The target was an HTH marR-type domain-containing protein, with this sequence: MSEHEAITVGGGPEQVGLSFLTAAYGVREEVDRSMLSAAGLSLSRTKVLQVLAARGALHQAQLADALGQAPRSVTQMVAGLERIGLVARAEDADDRRRKTVSLTDQGRTTLAAAEQAGTHTLRRLFGSLDSQQLTSLRALLAHLDAALER

The starting design was an 86-residue minibinder: SLDEADRRGMRELREAFREAGLSDSLLQIAEKVYRQQVRALRRELDKAEASGDPEAVRRAEQYVAVKFKGVMKFLFELAEALRLAQ

Structure prediction before any mutation:
Amino acid sequence: MSEHEAITVGGGPEQVGLSFLTAAYGVREEVDRSMLSAAGLSLSRTKVLQVLAARGALHQAQLADALGQAPRSVTQMVAGLERIGLVARAEDADDRRRKTVSLTDQGRTTLAAAEQAGTHTLRRLFGSLDSQQLTSLRALLAHLDAALER
Amino acid sequence: SLDEADRRGMRELREAFREAGLSDSLLQIAEKVYRQQVRALRRELDKAEASGDPEAVRRAEQYVAVKFKGVMKFLFELAEALRLAQ
């Protein structure tokens, strides 16, 4: 009597899913460390600068909405970034109780350095994959994106 | 210290996975990222200590404390999600 062989490659779906989640956690942390080392910016601070670069000057409430964060938390991040010269705050000419946040020239330069560090880190981490492997991974990730939409 | 947090954290991680009824293979996957992160945090402390700058050491210690809690929170939340998915 012969058993019907079941081929298990890389474990079952929950094991692959856990491996995916833990690998993604590690990649995100490595990018965060590289941005901090190269530009002095955490990932969260980098996102503040990215929103301002993309949308221009914003009131702090608009910035909090764009970041999905509480207004008090954004106020503290903006104050820290202003202290080191990466953003500037100004009173709104029409409403002195509203403050506009904008990216400084130093902020643009620092953001570019952080983005370059992040790109370099991703290139290092994924650089051992050839173009066919990268294409296959992209397709698998698109499948997961589609599943999450349902 | 990081060494004390590591010993306690590894014990707590193993307990959480076993109490959730999760297999040893799932625990091994979680342990791999845990150890990778702890090693990265130790490298940050070593770098700061080598600089000879007390402010760099204090900043690194704060960074390490926050990030260690982060990885523990991530892994505990993952264990709970996997438990509920059974």
């Amino acid at each position: 009597m012969s058993e019907h062989e079941a081929i298990t490659v890389g474990g079952g779906p929950e094991q692959v899913g856990l491996s995916f989640l833990t690998a993604a956690y590690g990649v995100r942390e490595e990018v965060d460390r590289s941005m901090l080392s190269a530009a002095g910016l955490s990932l969260s601070r980098t996102k503040v600068l990215q929103v301002l670069a993309a949308r221009g000057a914003l009131h702090q409430a608009q910035l909090a909405d764009a970041l999905g964060q509480a207004p008090r938390s954004v106020t503290q991040m903006v104050a820290g970034l202003e202290r080191i010269g990466l953003v500037a705050r100004a009173e709104d000419a029409d409403d002195r109780r509203r403050k506009t946040v904008s990216l400084t020239d130093q902020g643009r330069t620092t953001l570019a350095a952080a983005e370059q560090a992040g790109t370099h880190t991703l290139r290092r981490l994924f650089g051992s994959l050839d173009s066919q492997q990268l294409t296959s991974l992209r397709a698998l990730l698109a499948h997961l994106d589609a599943a999450l939409e349902r | 210290s990081l060494d004390e947090a590591d010993r306690r954290g590894m014990r707590e991680l193993r307990e959480a996975f076993r109490e959730a009824g999760l297999s040893d293979s799932l625990l091994q996957i979680a342990e791999k990222v845990y150890r990778q992160q702890v090693r990265a945090l130790r490298r940050e402390l070593d770098k700061a200590e080598a600089s000879g700058d007390p402010e760099a050491v204090r900043r690194a210690e704060q960074y390490v404390a926050v990030k260690f809690k982060g990885v523990m929170k991530f892994l505990f939340e993952l264990a709970e999600a996997l438990r509920l998915a059974q």

The binder laid its second and third helices against a helical face of the target. Binder Leu26, Ile29, Val33, Val71, Phe74, Leu78 and Leu82 covered a stretch containing the target's Leu18, Thr22 and Tyr25. Further along, binder Gln37 touched the target's Tyr25 and Glu29, and binder Lys67 formed salt bridges with its Glu29 and Asp32. All structures and changes in binding described here were predicted by computation, not observed in experiments.

The first candidate swapped isoleucine 29 to alanine, lysine 67 to leucine and phenylalanine 74 to asparagine, and was predicted to bind far worse than the start. No reliable binding mode emerged. The swaps removed bulk over the target's Leu18, the charge facing its acidic residues and the ring against its Thr22 and Tyr25, any of which could have mattered.

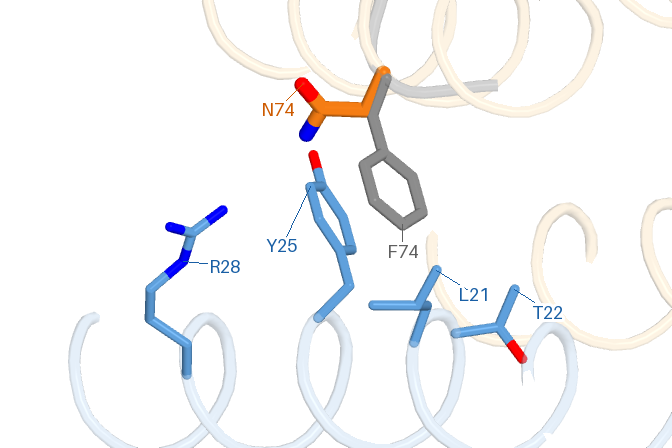
Phenylalanine 74 to asparagine, overlaid on the earlier pose near target Thr22 and Tyr25, with the old side chain gray, the new one orange and target residues blue. These views use one predicted model apiece and draw its polar contacts as dashes; the discussion ignores those that don't recur across predictions.

Swapping serine 23 to proline, leucine 26 to valine and glutamate 44 to arginine also ranked far worse, leaving the binder's placement uncertain. Valine offered less reach toward the target's Gln15 and Leu18, proline stiffened a loop, and arginine may have repelled the target's Arg33, which the glutamate had touched.

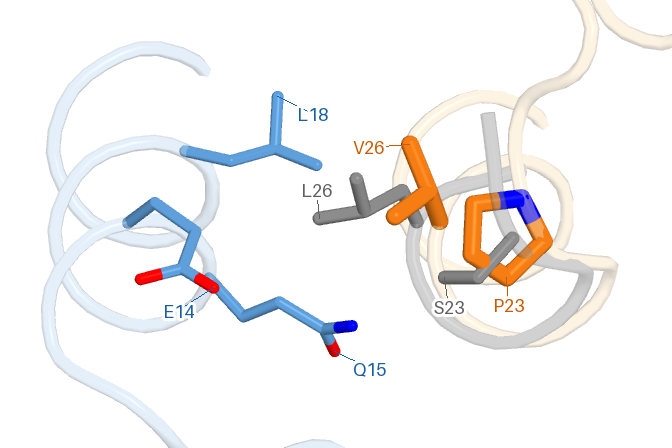
Leucine 26 to valine and serine 23 to proline, near target Glu14, Gln15 and Leu18.

A candidate with leucine 75 to alanine, leucine 78 to glycine and leucine 82 to glutamine was strongly disfavored by the calculation and could not be placed reliably. Binder Leu78 and Leu82 had both rested on the target's Leu18. Losing that hydrophobic cover was a plausible cause, and glycine may also have loosened the helix.

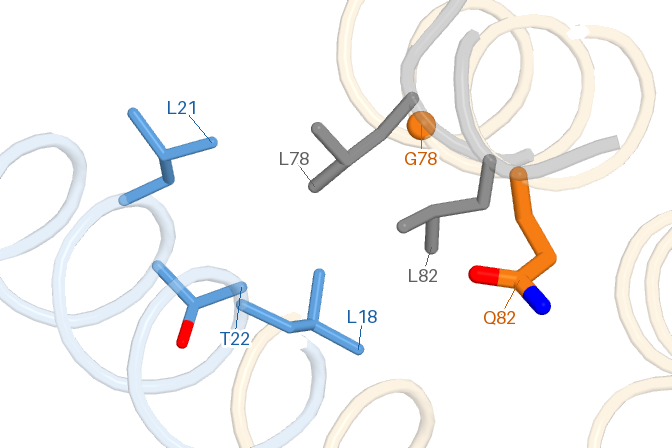
Leucine 78 to glycine and leucine 82 to glutamine, overlaid on the earlier pose near target Leu18, Leu21 and Thr22.

With leucine 26 to methionine, alanine 40 to phenylalanine and leucine 75 to isoleucine, the modelled interface deteriorated sharply, and no dependable pose remained. Two swaps were conservative, while the third put a large ring where alanine had only grazed the target's Arg33. Crowding was possible, but the contacts did not settle the cause.

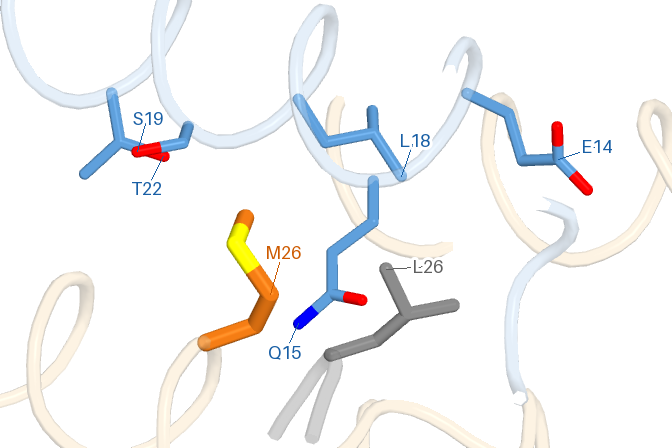
Leucine 26 to methionine, near target Gln15, Leu18 and Ser19.

Next came glutamine 37 to glutamate, glycine 70 to alanine and phenylalanine 74 to histidine, expected to give a much weaker binder. Its position on the target was unresolved. The new glutamate probably set like charge beside the target's Glu29, and histidine offered Tyr25 a smaller, more polar ring.

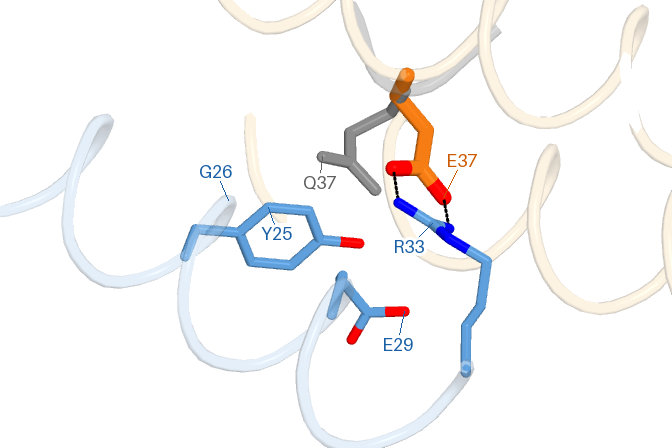
Glutamine 37 to glutamate, near target Tyr25, Glu29 and Arg33.

Valine 71 to glutamine, leucine 75 to methionine and leucine 78 to asparagine together ranked far worse, again without a trustworthy pose. Polar amides replaced the side chains lying on the target's Tyr25 and Leu18, and probably suited those surfaces poorly. The start remained the best design so far.

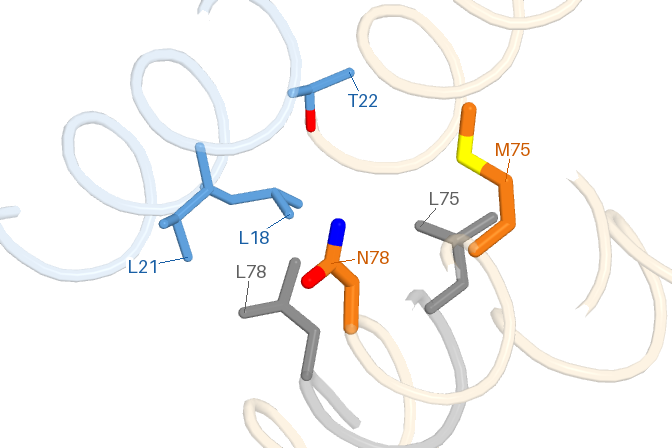
Leucine 78 to asparagine and leucine 75 to methionine, near target Leu18, Leu21 and Thr22.

The candidate with leucine 26 to asparagine, glutamate 55 to glutamine and valine 66 to arginine was predicted to bind better, and became the best design so far. Binder Asn26 kept the contact with the target's Leu18 but gave up packing on Gln15. Positions 55 and 66 made no lasting target contact before or after, so the contacts did not explain the gain.

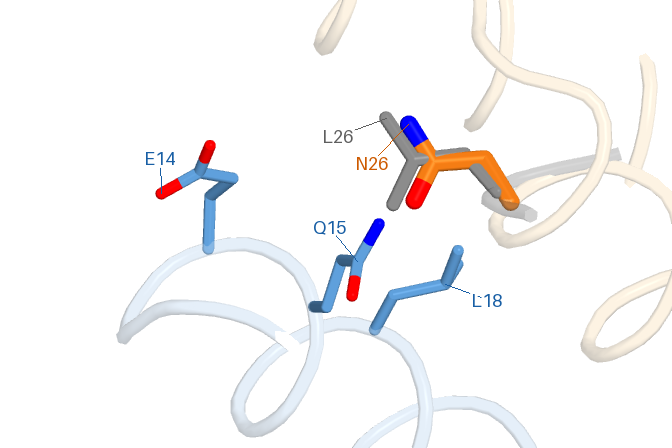
Leucine 26 to asparagine, near target Glu14, Gln15 and Leu18.

On that background, serine 25 to aspartate, glutamate 44 to arginine and phenylalanine 74 to methionine were heavily disfavored by the calculation, which found no convincing pose. Methionine kept position 74 hydrophobic but lacked a flat ring to lay against the target's Tyr25. Arginine again brought positive charge near its Arg33.

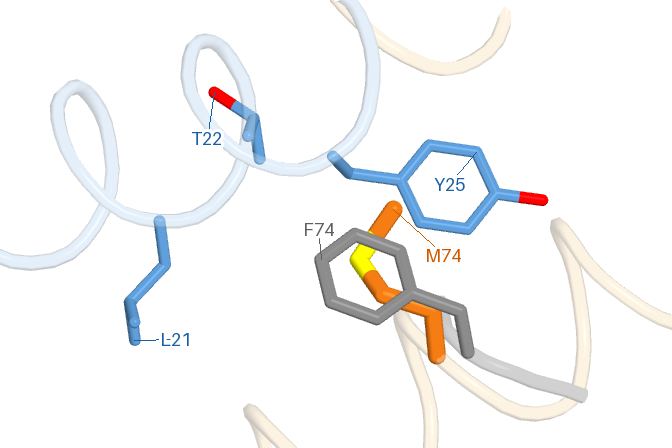
Phenylalanine 74 to methionine, near target Leu21, Thr22 and Tyr25.

Swapping asparagine 26 to histidine, glutamine 37 to methionine and glycine 70 to proline gave a candidate expected to be a far weaker binder, with no settled placement. Methionine could not replace the hydrogen bond from binder Gln37 to the target's Arg33, and proline probably disrupted the third helix beside the target's Tyr25.

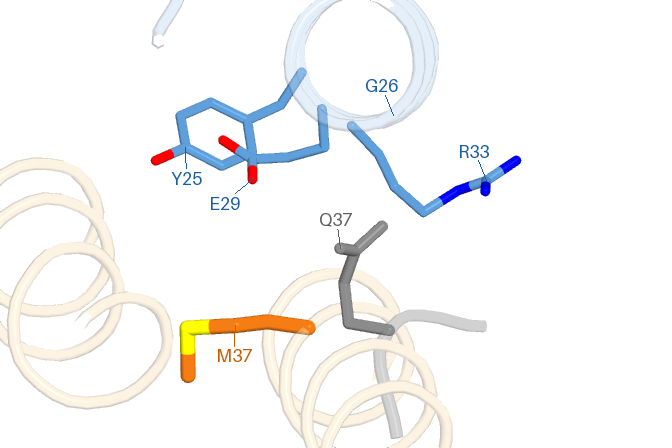
Glutamine 37 to methionine, near target Tyr25, Glu29 and Arg33.

Asparagine 26 to leucine, tyrosine 63 to leucine and valine 71 to isoleucine ranked worse than the best design so far. Binder Leu26 added contacts with the target's Glu14 and Gln15, and the other two positions kept their partners, Leu36 and Tyr25. Binder Ile29 lost touch with the target's Ser19, but no clear cause stood out.

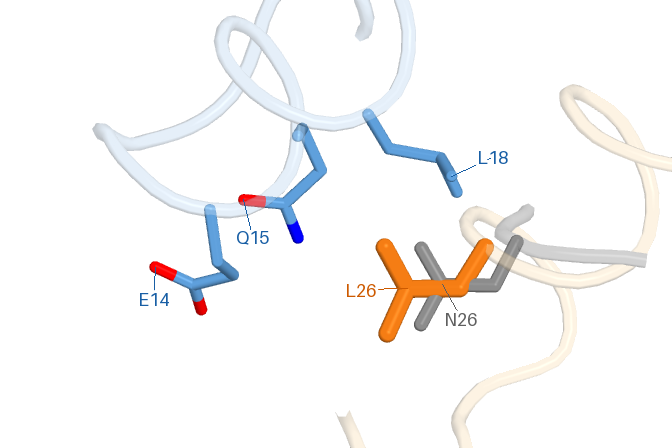
Asparagine 26 to leucine, near target Glu14, Gln15 and Leu18.

With valine 33 to leucine, alanine 56 to glutamate and arginine 59 to phenylalanine, the modelled interface improved, and all three were carried forward. Positions 56 and 59 had made no steady target contact. Now binder Phe59 nestled among the target's Leu43, Ser44, Lys47, Gln69 and Met77, while binder Glu56 hydrogen-bonded to its Ser42 and Ser44. Binder Leu33 reached Tyr25 as well as Thr22 on the target, and binder Gln55 and Gln62 gained hydrogen bonds. Engaging this second patch probably accounted for much of the gain.

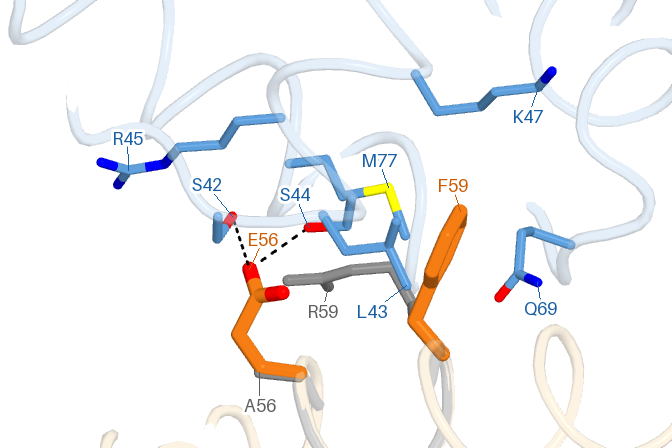
Arginine 59 to phenylalanine and alanine 56 to glutamate, with the old binder overlaid on the new pose near target Ser42, Leu43, Ser44, Lys47, Gln69 and Met77.

A candidate with glutamine 55 to glutamate, phenylalanine 59 to arginine and valine 71 to proline was predicted to bind much worse and had no reliable pose. It removed the ring from the second patch and the amide bonded to the backbone of the target's Ser73. Proline may also have bent the helix where binder Val71 had met the target's Tyr25.

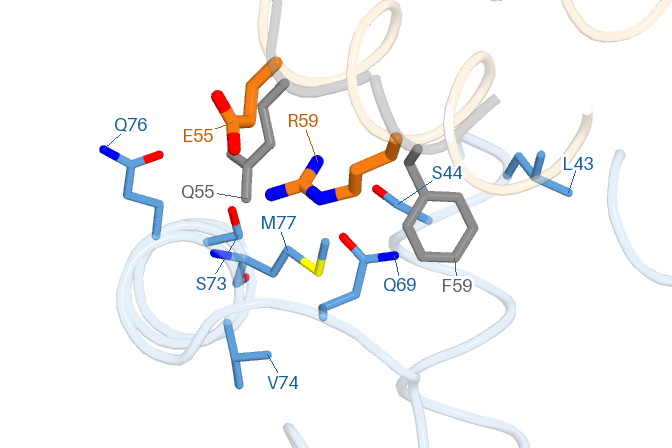
Phenylalanine 59 to arginine and glutamine 55 to glutamate, overlaid on the earlier pose near target Leu43, Gln69, Ser73 and Met77.

Isoleucine 29 to tyrosine, phenylalanine 59 to histidine and glutamine 62 to phenylalanine likewise ranked far worse. Binder Tyr29 still touched the target's Leu18, but His59 and Phe62 held no steady contacts, and the hydrogen bonds to the target's Ser42, Gln69 and Ser73 vanished. The second patch seemed to have let go, consistent with a need for a nonpolar ring at 59.

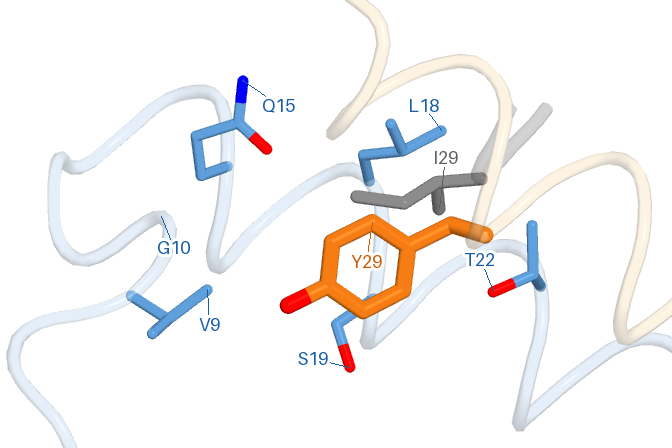
Isoleucine 29 to tyrosine, near target Gln15, Leu18, Ser19 and Thr22.

The combination of glutamate 31 to glutamine, glutamate 44 to aspartate and glutamine 62 to arginine was favored by the calculation and became the best design so far. Binder Asp44 turned a glancing contact with the target's Arg33 into a salt bridge. Binder Arg62 traded a hydrogen bond to the target's Gln69 for one to the Gly68 backbone, while lying against Gln69. Binder Gln55 shifted to the target's Gln76, Glu56 gained backbone partners, and Gln31 stayed off the interface. Better polar pairing was the likely benefit.

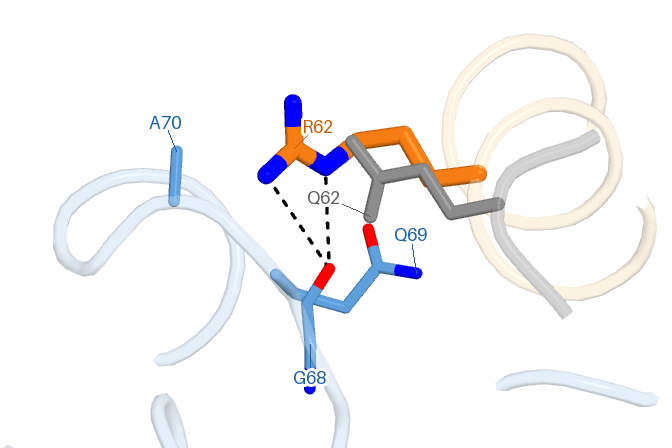
Glutamine 62 to arginine, near target Gly68, Gln69 and Ala70.

After glutamine 37 to phenylalanine, tyrosine 63 to methionine and leucine 78 to glutamine, the modelled interface deteriorated greatly. Positions 37 and 63 kept their packing partners, but binder Gln78 lost the target's Leu21, and binder Lys67 came close to the target's Lys47. Thinner hydrophobic cover and repulsion may both have contributed.

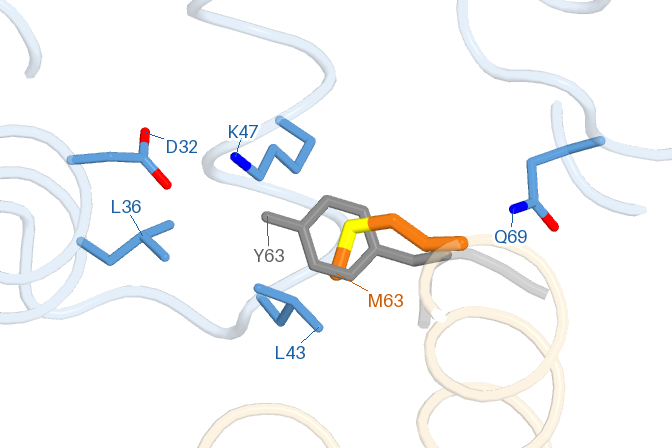
Tyrosine 63 to methionine, near target Leu36, Leu43 and Lys47.

Asparagine 26 to tryptophan, isoleucine 29 to lysine and arginine 66 to methionine were expected to make a stronger binder, and were carried forward. Binder Trp26 gave up a hydrogen bond to the target's Gln15 and lay across Leu18 and Ser19, while binder Lys29 kept only Thr22. Binder Met66 rested on the target's Leu67, where arginine had by then been bonding to the backbone. Binder Ala81 also reached the target's Leu18. New nonpolar packing may have outweighed the lost hydrogen bonds.

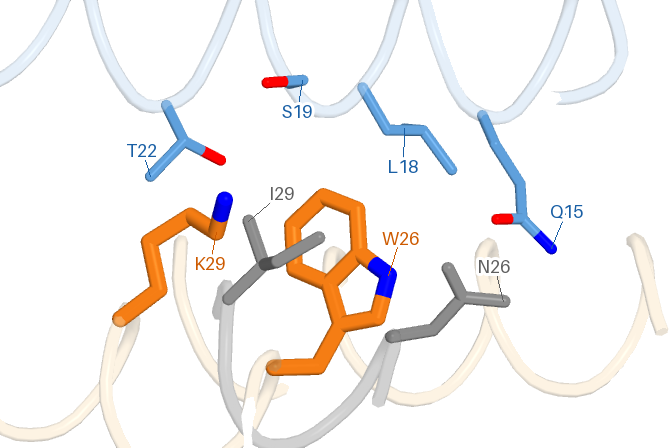
Isoleucine 29 to lysine and asparagine 26 to tryptophan, near target Gln15, Leu18, Ser19 and Thr22.

Glutamine 37 to lysine, glutamine 55 to threonine and phenylalanine 74 to valine were predicted to bind far worse, with no credible pose. Lysine might have paired with the target's Glu29, but threonine was probably too short to reach its Gln76, and valine too small to span its Leu21, Thr22 and Tyr25.

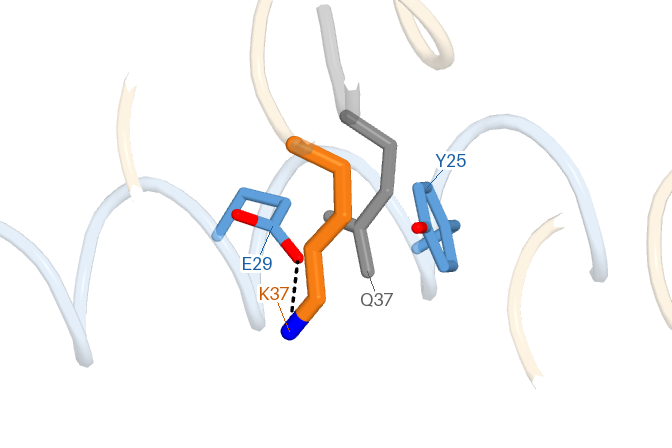
Glutamine 37 to lysine, near target Tyr25 and Glu29.

The best design overall was the one that introduced Trp26, Lys29 and Met66. It ranked far better than the start, with a confidently modelled interface: SLDEADRRGMRELREAFREAGLSDSWLQKAQKLYRQQVRALRRDLDKAEASGDPQEVRFAERYVAMKFKGVMKFLFELAEALRLAQ

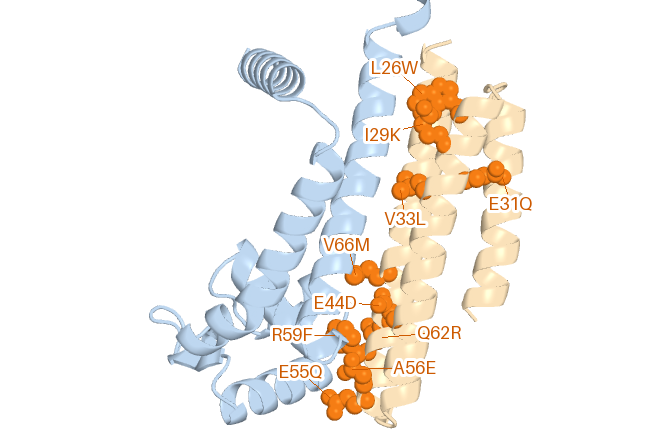
The final complex, with the target pale blue, the binder pale orange and side chains that differ from the start as orange spheres.

The predictions favored a binder that covered two patches, although every swap came with others and individual roles remained inferences. Along the target's Leu18, Leu21, Thr22 and Tyr25, they favored binder Phe74 and nonpolar side chains at 33, 71, 78 and 82. Tryptophan at 26 worked alongside lysine at 29, but position 26 followed no simple size rule. Around the target's Leu43, Lys47 and Met77, they favored rings at binder 59 and 63, edged by Gln55, Glu56 and Arg62 for hydrogen bonds and Met66 for packing. Between the patches, binder Gln37 and Lys67 suited the target's Glu29, and an acidic residue suited position 44 near its Arg33.

The calculation disfavored every candidate that replaced binder Gln37, Phe74 or Leu78, removed Phe59, put arginine at 44 or introduced proline into the third helix.